# Minibinder edits against a tRNA methyltransferase

The target was tRNA (guanine-N(1)-)-methyltransferase from Bdellovibrionales.

Target sequence: MTELEDRRVQLKIITLFPELIRSYLGDALIAKALNKNLLSIELIPLRDFSDNSYKSVDEAPFGGGDGMLIRADILEKALLTILDKAKNQKVIYFTPQGKLFTSAEAQQIAQDQMGADEIILICGRYAGVDQRFIDQYVDEEWSIGDYVLSGGEIPALVVIEAVSRFVPGVLGQLQSAEEDSLQNQLLEAPQYTRPQVWNEQKVPDVLLSGDHKKIKEWKQKMALEVTQKKRPDLLKKRNSET

Starting binder sequence: MLERRVYQFPVGYIVVEFYREPNGTFVVRFGFRNDVITHPSIVLFAGISEEEFYRRAEERYQEFKRRFLR

In silico complex, binder last:
């Protein structure tokens, strides 16, 4: 038995549209994590907890306004079927108002699930969920950026994919995932491929030189320049952490 | 659908449905039912044999069963 099988990332996802998540999980990256039993995904179809023949889960908001809200009592029914007092469970709701989910959070989840035994993801729809459910059951609210989306299923897939990149054995090496993204607080240097000349534009000579030290130095210089131009905020973080 | 099983208990019953998806994943659906409620769950596996799927699904069935039989 391997130690990796005992450190499985466990996700339970409450969603109106489990098929949206399920259809994506055939992707090679995520499928590899599932195959190695390093990622476990359970989908909880919210619509089946409805108390009427139309399988509705939403109602108009008190106080007026556009759109509908997911009812707190239906969400509670679903959540209570998977809450387990023998486990340390973390309940997450996706909303643009939440804290930003980045590669740092994905890495933490892959390493130790942020200290939890499992993570429960709540995917909203319509104009959102009743605030009383959030107040009572949600431990953290997460955002994937300043987007208004049809629902939380896309954010859930972002979490699944980002976490899968840090699961040992999925990308071959954990070091590759740690070096890929914004781990060193820099954007990637400009990249070039064949042809060497395109529209009278040449690949930088240093990249053709075979001098790996010069190539590395050039890439580092260019990464700083690109980051300063496009994302100077990352340089502010990097300086304060040095 | 590969198979459907029904397990009867004094407090209700559990339906287990086994599927192979066209994209190569396996899916098991659980549903606990009594006179009042239905509690569904969907668990997915990828990149495994059908034999391994049934073995892992059995483990998940026991976990699902424990949610409702106490």
């Amino acid at each position: 038995m391997t130690e990796l099988e005992d450190r499985r990332v466990q996700l339970k996802i409450i969603t109106l549209f489990p098929e949206l998540i399920r259809s994506y999980l055939g992707d090679a990256l995520i499928a590899k994590a599932l195959n190695k039993n390093l990622l476990s995904i359970e989908l909880i179809p919210l619509r089946d907890f409805s108390d009427n023949s139309y399988k509705s889960v939403d109602e108009a908001p008190f106080g007026g306004g556009d759109g509908m809200l997911i009812r707190a009592d239906i969400l509670e029914k679903a959540l209570l079927t998977i809450l387990d007092k023998a486990k340390n469970q973390k309940v997450i709701y996706f909303t643009p108002q939440g804290k930003l989910f980045t590669s740092a959070e994905a890495q933490q989840i892959a390493q130790d699930q942020m200290g939890a035994d499992e993570i429960i993801l709540i995917c909203g729809r319509y104009a959102g969920v009743d605030q009383r459910f959030i107040d009572q059951y949600v431990d953290e609210e997460w955002s994937i950026g300043d987007y208004v989306l049809s629902g939380g299923e896309i954010p859930a897939l972002v979490v699944i994919e980002a976490v899968s990149r840090f699961v040992p054995g999925v990308l071959g090496q954990l070091q590759s995932a740690e070096e890929d993204s914004l781990q060193n607080q820099l954007l990637e240097a400009p990249q070039y491929t064949r042809p060497q000349v395109w529209n009278e534009q040449k690949v930088p000579d240093v990249l053709l030189s075979g001098d790996h030290k010069k190539i590395k130095e050039w890439k580092q210089k260019m990464a700083l320049e690109v980051t300063q131009k496009k994302r100077p905020d990352l340089l502010k973080k990097r300086n304060s952490e040095t | 659908m590969l198979e459907r099983r029904v397990y009867q208990f004094p407090v209700g019953y559990i339906v287990v449905e086994f599927y192979r998806e066209p994209n190569g994943t396996f899916v098991v659906r659980f549903g606990f039912r009594n006179d009042v409620i239905t509690h569904p769950s969907i668990v997915l596996f990828a990149g495994i044999s059908e034999e391994e799927f049934y073995r892992r699904a059995e483990e998940r069935y026991q976990e699902f069963k424990r949610r409702f039989l106490r």

All structures and binding effects described here were predicted by computer, and none was measured at the bench.

## 1. Mutant R56D, R60M

With R56D and R60M in the binder's helix, predicted binding was reduced, and the starting design remained the current lead. Arg60 had formed a salt bridge with target Glu42 and a hydrogen bond with Ser40, while Arg56 had only grazed target Leu34, Asn35 and Asn37. Methionine could not replace those polar bonds, and aspartate reversed the charge at 56. The mutant could not be placed reliably, leaving each edit's share unknown.

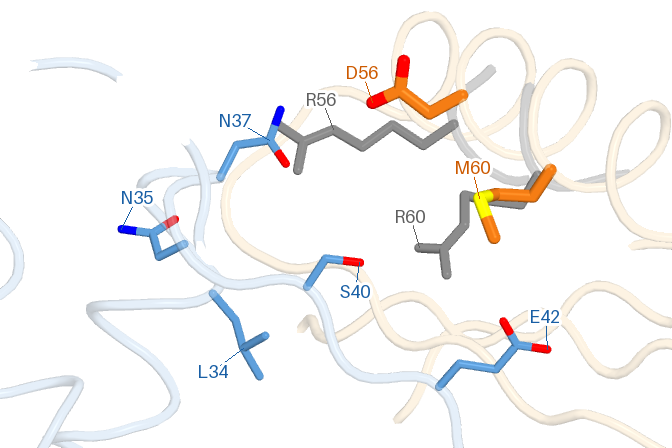
R56D and R60M beside target Leu34, Asn35, Asn37, Ser40 and Glu42, with old side chains gray, new ones orange and target residues blue. Dashes in these pictures mark polar contacts in a single prediction; the discussion ignores those that don't recur across predictions.

## 2. Mutant P40A, R60H

P40A in the binder's fourth strand and R60H in its helix improved the modelled interface, and both were kept. Ala40 still rested against target Pro45 and Asp48 but lacked proline's contact with Phe49. His60 only brushed target Ser40, so the former salt bridge to Glu42 was evidently dispensable here. Elsewhere, binder Glu21 gained a salt bridge with target Arg22. Removing proline may have relaxed the strand, but neither edit was tested alone.

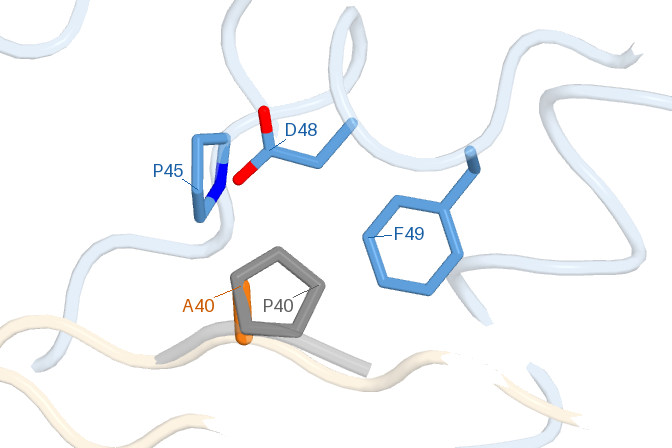
P40A with target Pro45, Asp48 and Phe49.

## 3. Mutant A40L, V43I

Two edits in the fourth strand, A40L and V43I, brought a predicted loss and were dropped. Binder Ala40 had lain against target Pro45 and Asp48, and Val43 against target Glu42. Both replacements added bulk, which may have crowded a closely fitted strand. No dependable binding position emerged to show whether either did.

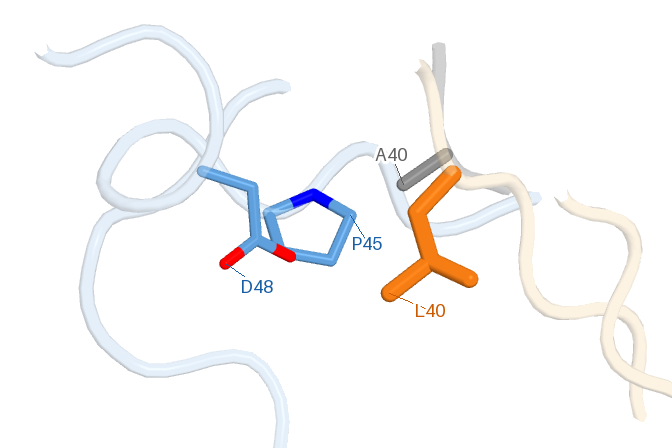
A40L with target Pro45 and Asp48.

## 4. Mutant F30R, L44I

Predicted binding was greatly improved by F30R in the third strand and L44I in the fourth, and this mutant became the current lead. Phe30 had made no consistent contact, whereas Arg30 formed a salt bridge with target Glu42. Ile44 kept leucine's contacts with target Arg22 and Leu25, gave up the one with Leu43, and added a backbone hydrogen bond to target Ile41. Isoleucine branches next to the backbone and favors extended conformations, so it may have helped the strand pair with the target's own.

Binder Asn23 also gained hydrogen bonds to the backbone of target Arg22 and Ser23 and touched Gly26, while binder Arg56 let go of target Leu34 and Asn37.

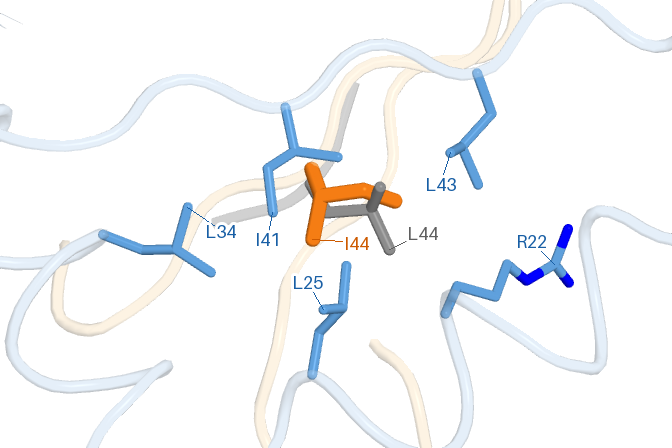
L44I with target Arg22, Leu25, Leu34, Ile41 and Leu43.

## 5. Mutant Y19E, H39E

The modelled interface deteriorated sharply with Y19E in the second strand and H39E in the fourth, so neither was kept. Binder His39 had leaned on target Thr81, and Tyr19 had no persistent partner on the target. Two added negative charges may have been unwelcome near an acidic target surface, or losing tyrosine may have disturbed the binder's fold. The predicted placement was too uncertain to tell.

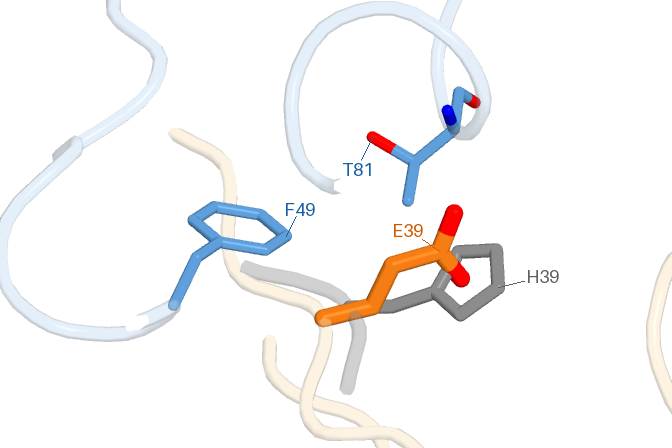
H39E with target Phe49 and Thr81, the mutant laid onto the earlier design's pose.

## 6. Mutant E21H, A40L

Combining E21H in the second strand with A40L gave a large predicted loss, and the current lead stayed. His21 still touched target Arg22 but no longer formed glutamate's salt bridge. Leu40 reached only target Pro45, where alanine in the current lead also met Asp48 and Phe49. Binder Asn23 and Arg33 lost hydrogen bonds to the backbone of target Arg22 and Asp48, respectively. The missing charge and the extra bulk were both plausible causes.

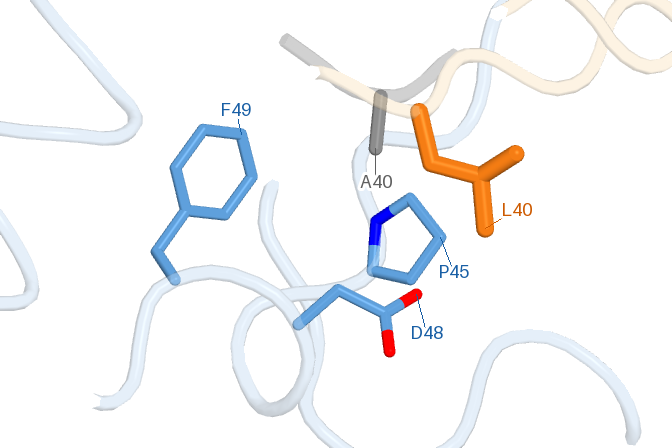
A40L with target Pro45, Asp48 and Phe49.

## 7. Mutant I44F, R56Y

I44F and R56Y left predicted binding greatly reduced and were discarded. Phe44 kept the contacts with target Arg22 and Leu25 and the backbone bond to Ile41, and added Leu43. Tyr56 lay against target Glu3 and Leu4, whereas arginine had just skimmed Asn37. However, the binder shifted, and its Asn23 and Arg33 lost their hydrogen bonds to the target backbone. The aromatic rings seemed to gain local contacts at the expense of the overall fit.

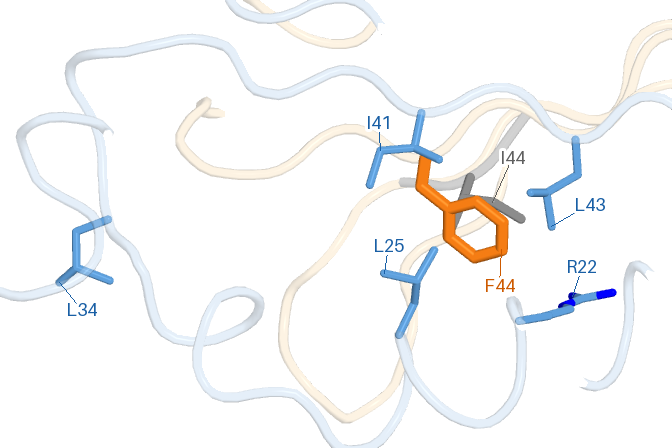
I44F with target Arg22, Leu25, Leu34, Ile41 and Leu43.

## 8. Mutant A40W, I44W

A large predicted loss followed A40W and I44W, both in the fourth strand, and the pair was set aside. The binder adopted a different orientation, in which Trp40 had no lasting contact to replace alanine's with target Pro45, Asp48 and Phe49. Trp44 lay among target Pro18, Glu19, Arg22 and Leu43, and its backbone bonded to Leu43 instead of Ile41. The original arrangement probably lacked room for one or both tryptophans.

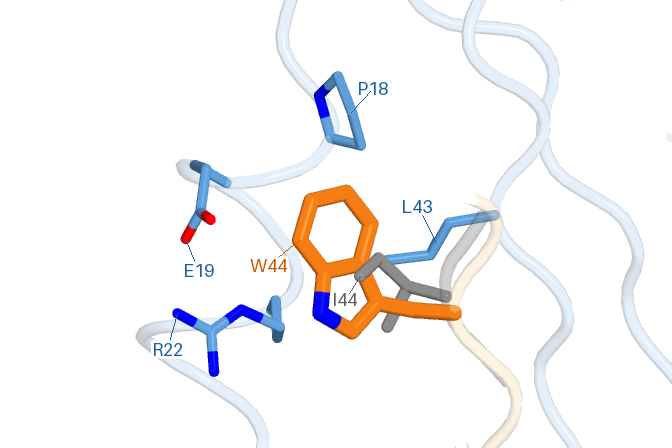
I44W with target Pro18, Glu19, Arg22 and Leu43, the old binder laid onto the new pose.

## 9. Mutant I42A, A46G

With I42A in the fourth strand and A46G in the following loop, the modelled interface deteriorated badly, and the current lead was retained. Binder Ile42 had nestled against target Pro18, Leu43 and Pro45 while pairing its backbone with Leu43. Ala46 had touched target Ala31 and Leu34. Both edits removed nonpolar surface, and glycine added flexibility, which may explain why no convincing complex was predicted.

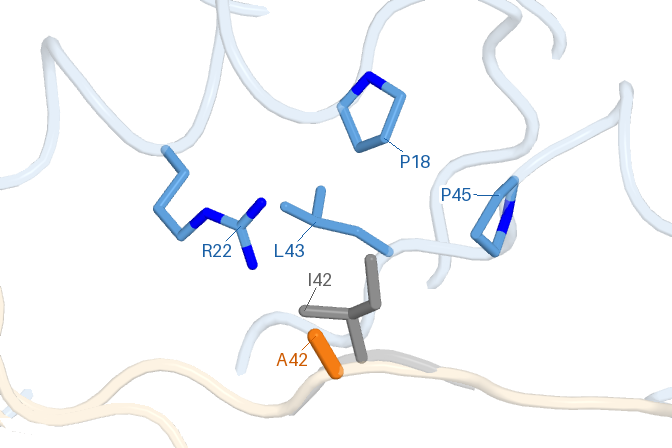
I42A with target Pro18, Arg22, Leu43 and Pro45.

## 10. Mutant I44L

On its own, the reversion I44L greatly reduced predicted binding, so isoleucine stayed. Binder Ile44 had contacted target Arg22 and Leu25 and bonded to the backbone of Ile41, but the leucine mutant found no reliable position. The two side chains are equal in size, which pointed to branching as the important difference. This supported a role for L44I in the gain of mutant 4, although leucine had been tolerated in the earlier designs and F30R might also have contributed.

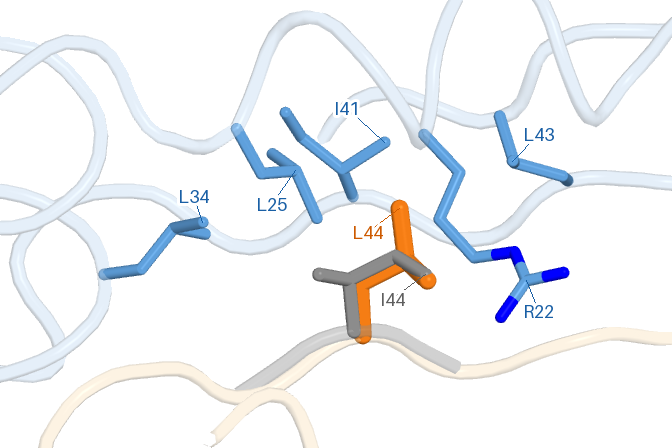
I44L with target Arg22, Leu25, Leu34, Ile41 and Leu43.

## 11. Mutant E21D, I42L

E21D together with I42L produced a steep predicted loss, and the mutant was not kept. Asp21 preserved the salt bridge with target Arg22. Leu42 kept the backbone bond to target Leu43, but its side chain left Pro18, Leu43 and Pro45 for Arg22. Binder Asn23 and Arg33 also lost contacts with target Gly26 and Asp48, respectively, although binder Gly47 gained a hydrogen bond to target Asn35. Leucine's departure from the nonpolar patch looked the likelier cause.

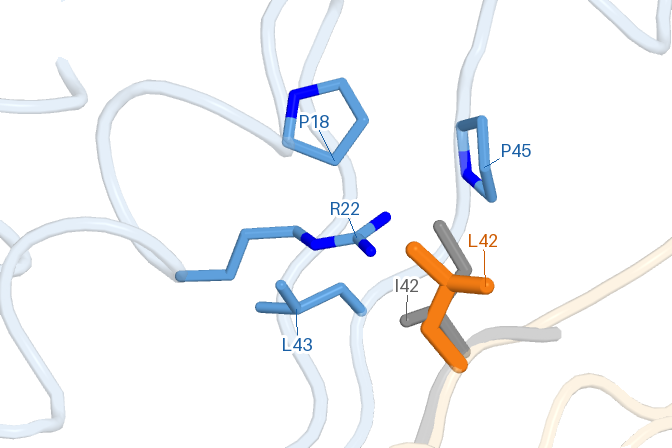
I42L with target Pro18, Arg22, Leu43 and Pro45.

## 12. Mutant I44M, R67I

Predicted binding fell heavily with I44M and the helix edit R67I, and both were dropped. Methionine put a flexible, unbranched chain where Ile44 had fitted against target Arg22 and Leu25. Replacing binder Arg67 removed a positive charge close to target Lys12, but also a salt bridge with Glu42. Either edit could have been responsible, as the mutant's placement remained unresolved.

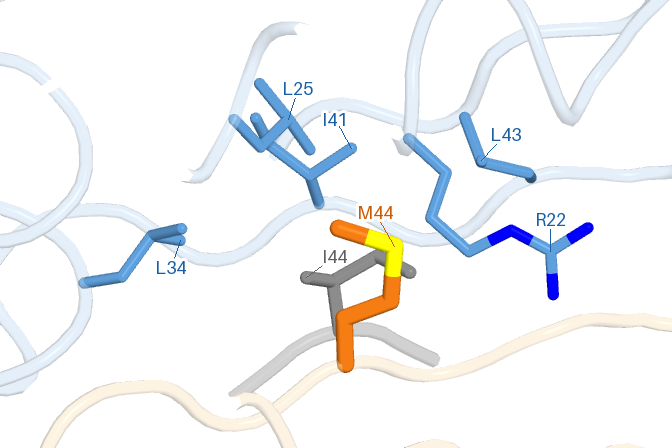
I44M with target Arg22, Leu25, Leu34, Ile41 and Leu43.

## 13. Mutant I42V

The single edit I42V caused a large predicted loss and was not carried forward. Valine kept isoleucine's branching next to the backbone but was one carbon shorter, and no trustworthy complex was obtained. Binder position 42 therefore seemed to need both isoleucine's shape and its reach to cover target Pro18, Leu43 and Pro45, a reading consistent with the alanine and leucine mutants.

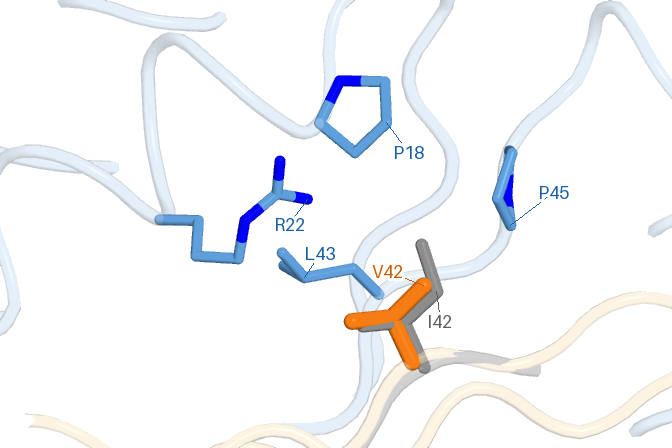
I42V with target Pro18, Arg22, Leu43 and Pro45.

## 14. Mutant E21D

E21D alone improved the modelled interface and gave a new current lead. The shorter acid kept the salt bridge with target Arg22, and the contacts around it rearranged. Binder Arg29, previously close to the like charge of Arg22, paired with target Glu42, while binder Arg30 moved from Glu42 to target Asp48. Binder Phe26 came against Arg22 as Asn23 lost its hydrogen bond to that residue's backbone. Better charge pairing probably accounted for the gain, and the result further implicated I42L in mutant 11.

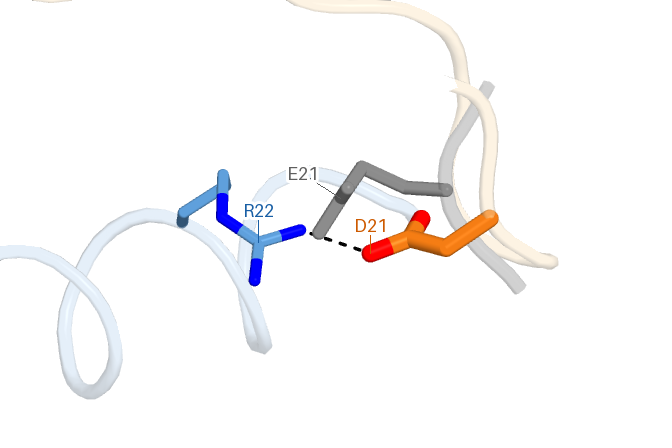
E21D with target Arg22.

## 15. Mutant R70K

R70K, at the binder's C-terminus, made the modelled interface deteriorate severely, so arginine was kept. Arg70 had formed a hydrogen bond to the backbone of target Leu83. Lysine preserved the charge but offered less reach and fewer hydrogen-bonding options, and the mutant had no well-defined position on the target. One terminal contact did not readily explain so large an effect.

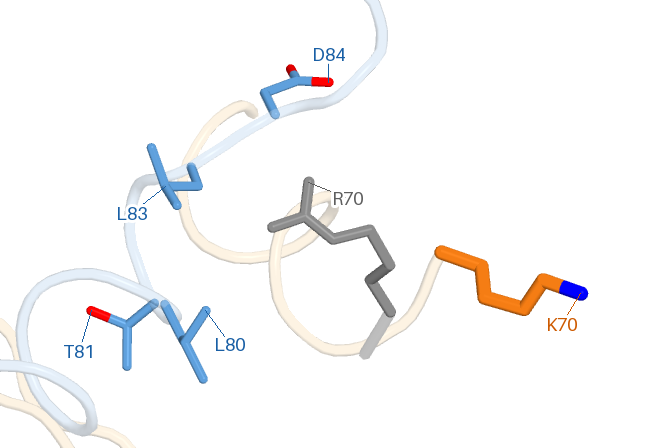
R70K with target Leu80, Thr81, Leu83 and Asp84, the mutant laid onto the earlier design's pose.

## 16. Mutant I44F, R56Q

Pairing I44F with R56Q greatly reduced predicted binding, and the current lead stood. In that lead, binder Ile44 touched target Arg22, Leu25, Ile41 and Leu43 and paired with the backbone of Ile41. Binder Arg56 hydrogen-bonded to the backbone of target Leu34 and Asn35 and lay against Asn37. Phenylalanine may have been too bulky and glutamine too short, but the mutant could not be positioned with any certainty.

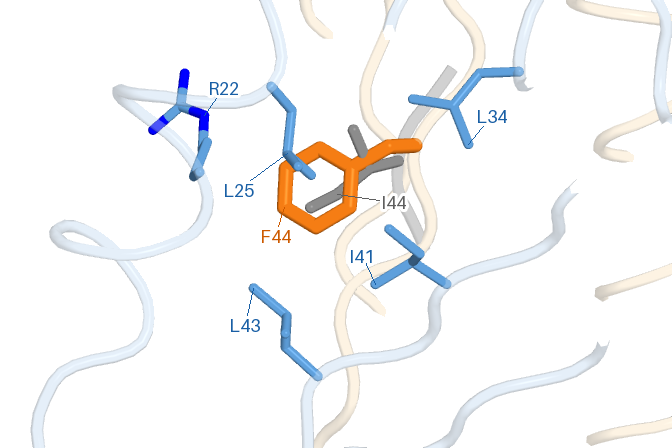
I44F with target Arg22, Leu25, Leu34, Ile41 and Leu43.

## The final design and what the target favored

Mutant 14 was the best design overall, carrying E21D, F30R, P40A, L44I and R60H. Its interface was predicted with confidence, and its predicted binding was greatly improved over the start.

Final binder sequence: MLERRVYQFPVGYIVVEFYRDPNGTFVVRRGFRNDVITHASIVIFAGISEEEFYRRAEEHYQEFKRRFLR

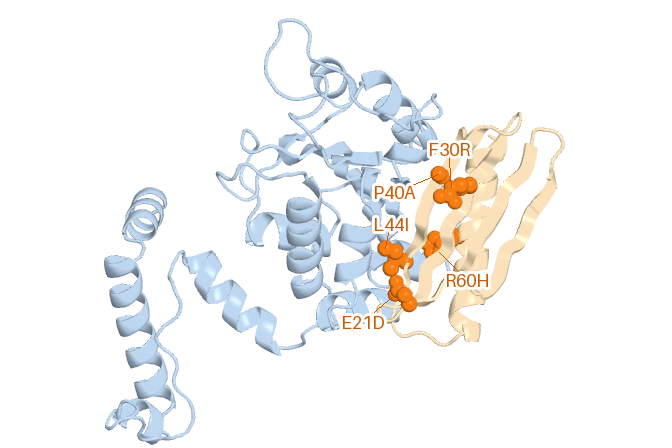
The whole final complex, with the target pale blue, the binder pale orange and the side chains that differ from the start as orange spheres.

The predictions favored a binder strand paired backbone to backbone with target Ile41 and Leu43, with isoleucine at binder positions 42 and 44. Ile42 faced target Pro18, and Ile44 the patch around Arg22 and Leu25. Even the conservative edits I42V and I44L brought large predicted losses, and every other replacement of either isoleucine appeared only in losing mutants. Small alanine suited binder position 40, against target Pro45, Asp48 and Phe49, whereas leucine and tryptophan fared poorly there, though always alongside another edit.

Around this strand, the predictions favored complementary charges: aspartate at binder position 21 for target Arg22, arginines at 29 and 67 for Glu42, and arginine at 30 for Asp48. They also favored keeping binder Arg70 and, less certainly, Arg56, both of which bonded to the target backbone. The main things to avoid were added bulk along the pairing strand, any reshaping of its two isoleucines and, on the evidence of paired edits only, new acids at binder positions 19, 39 or 56.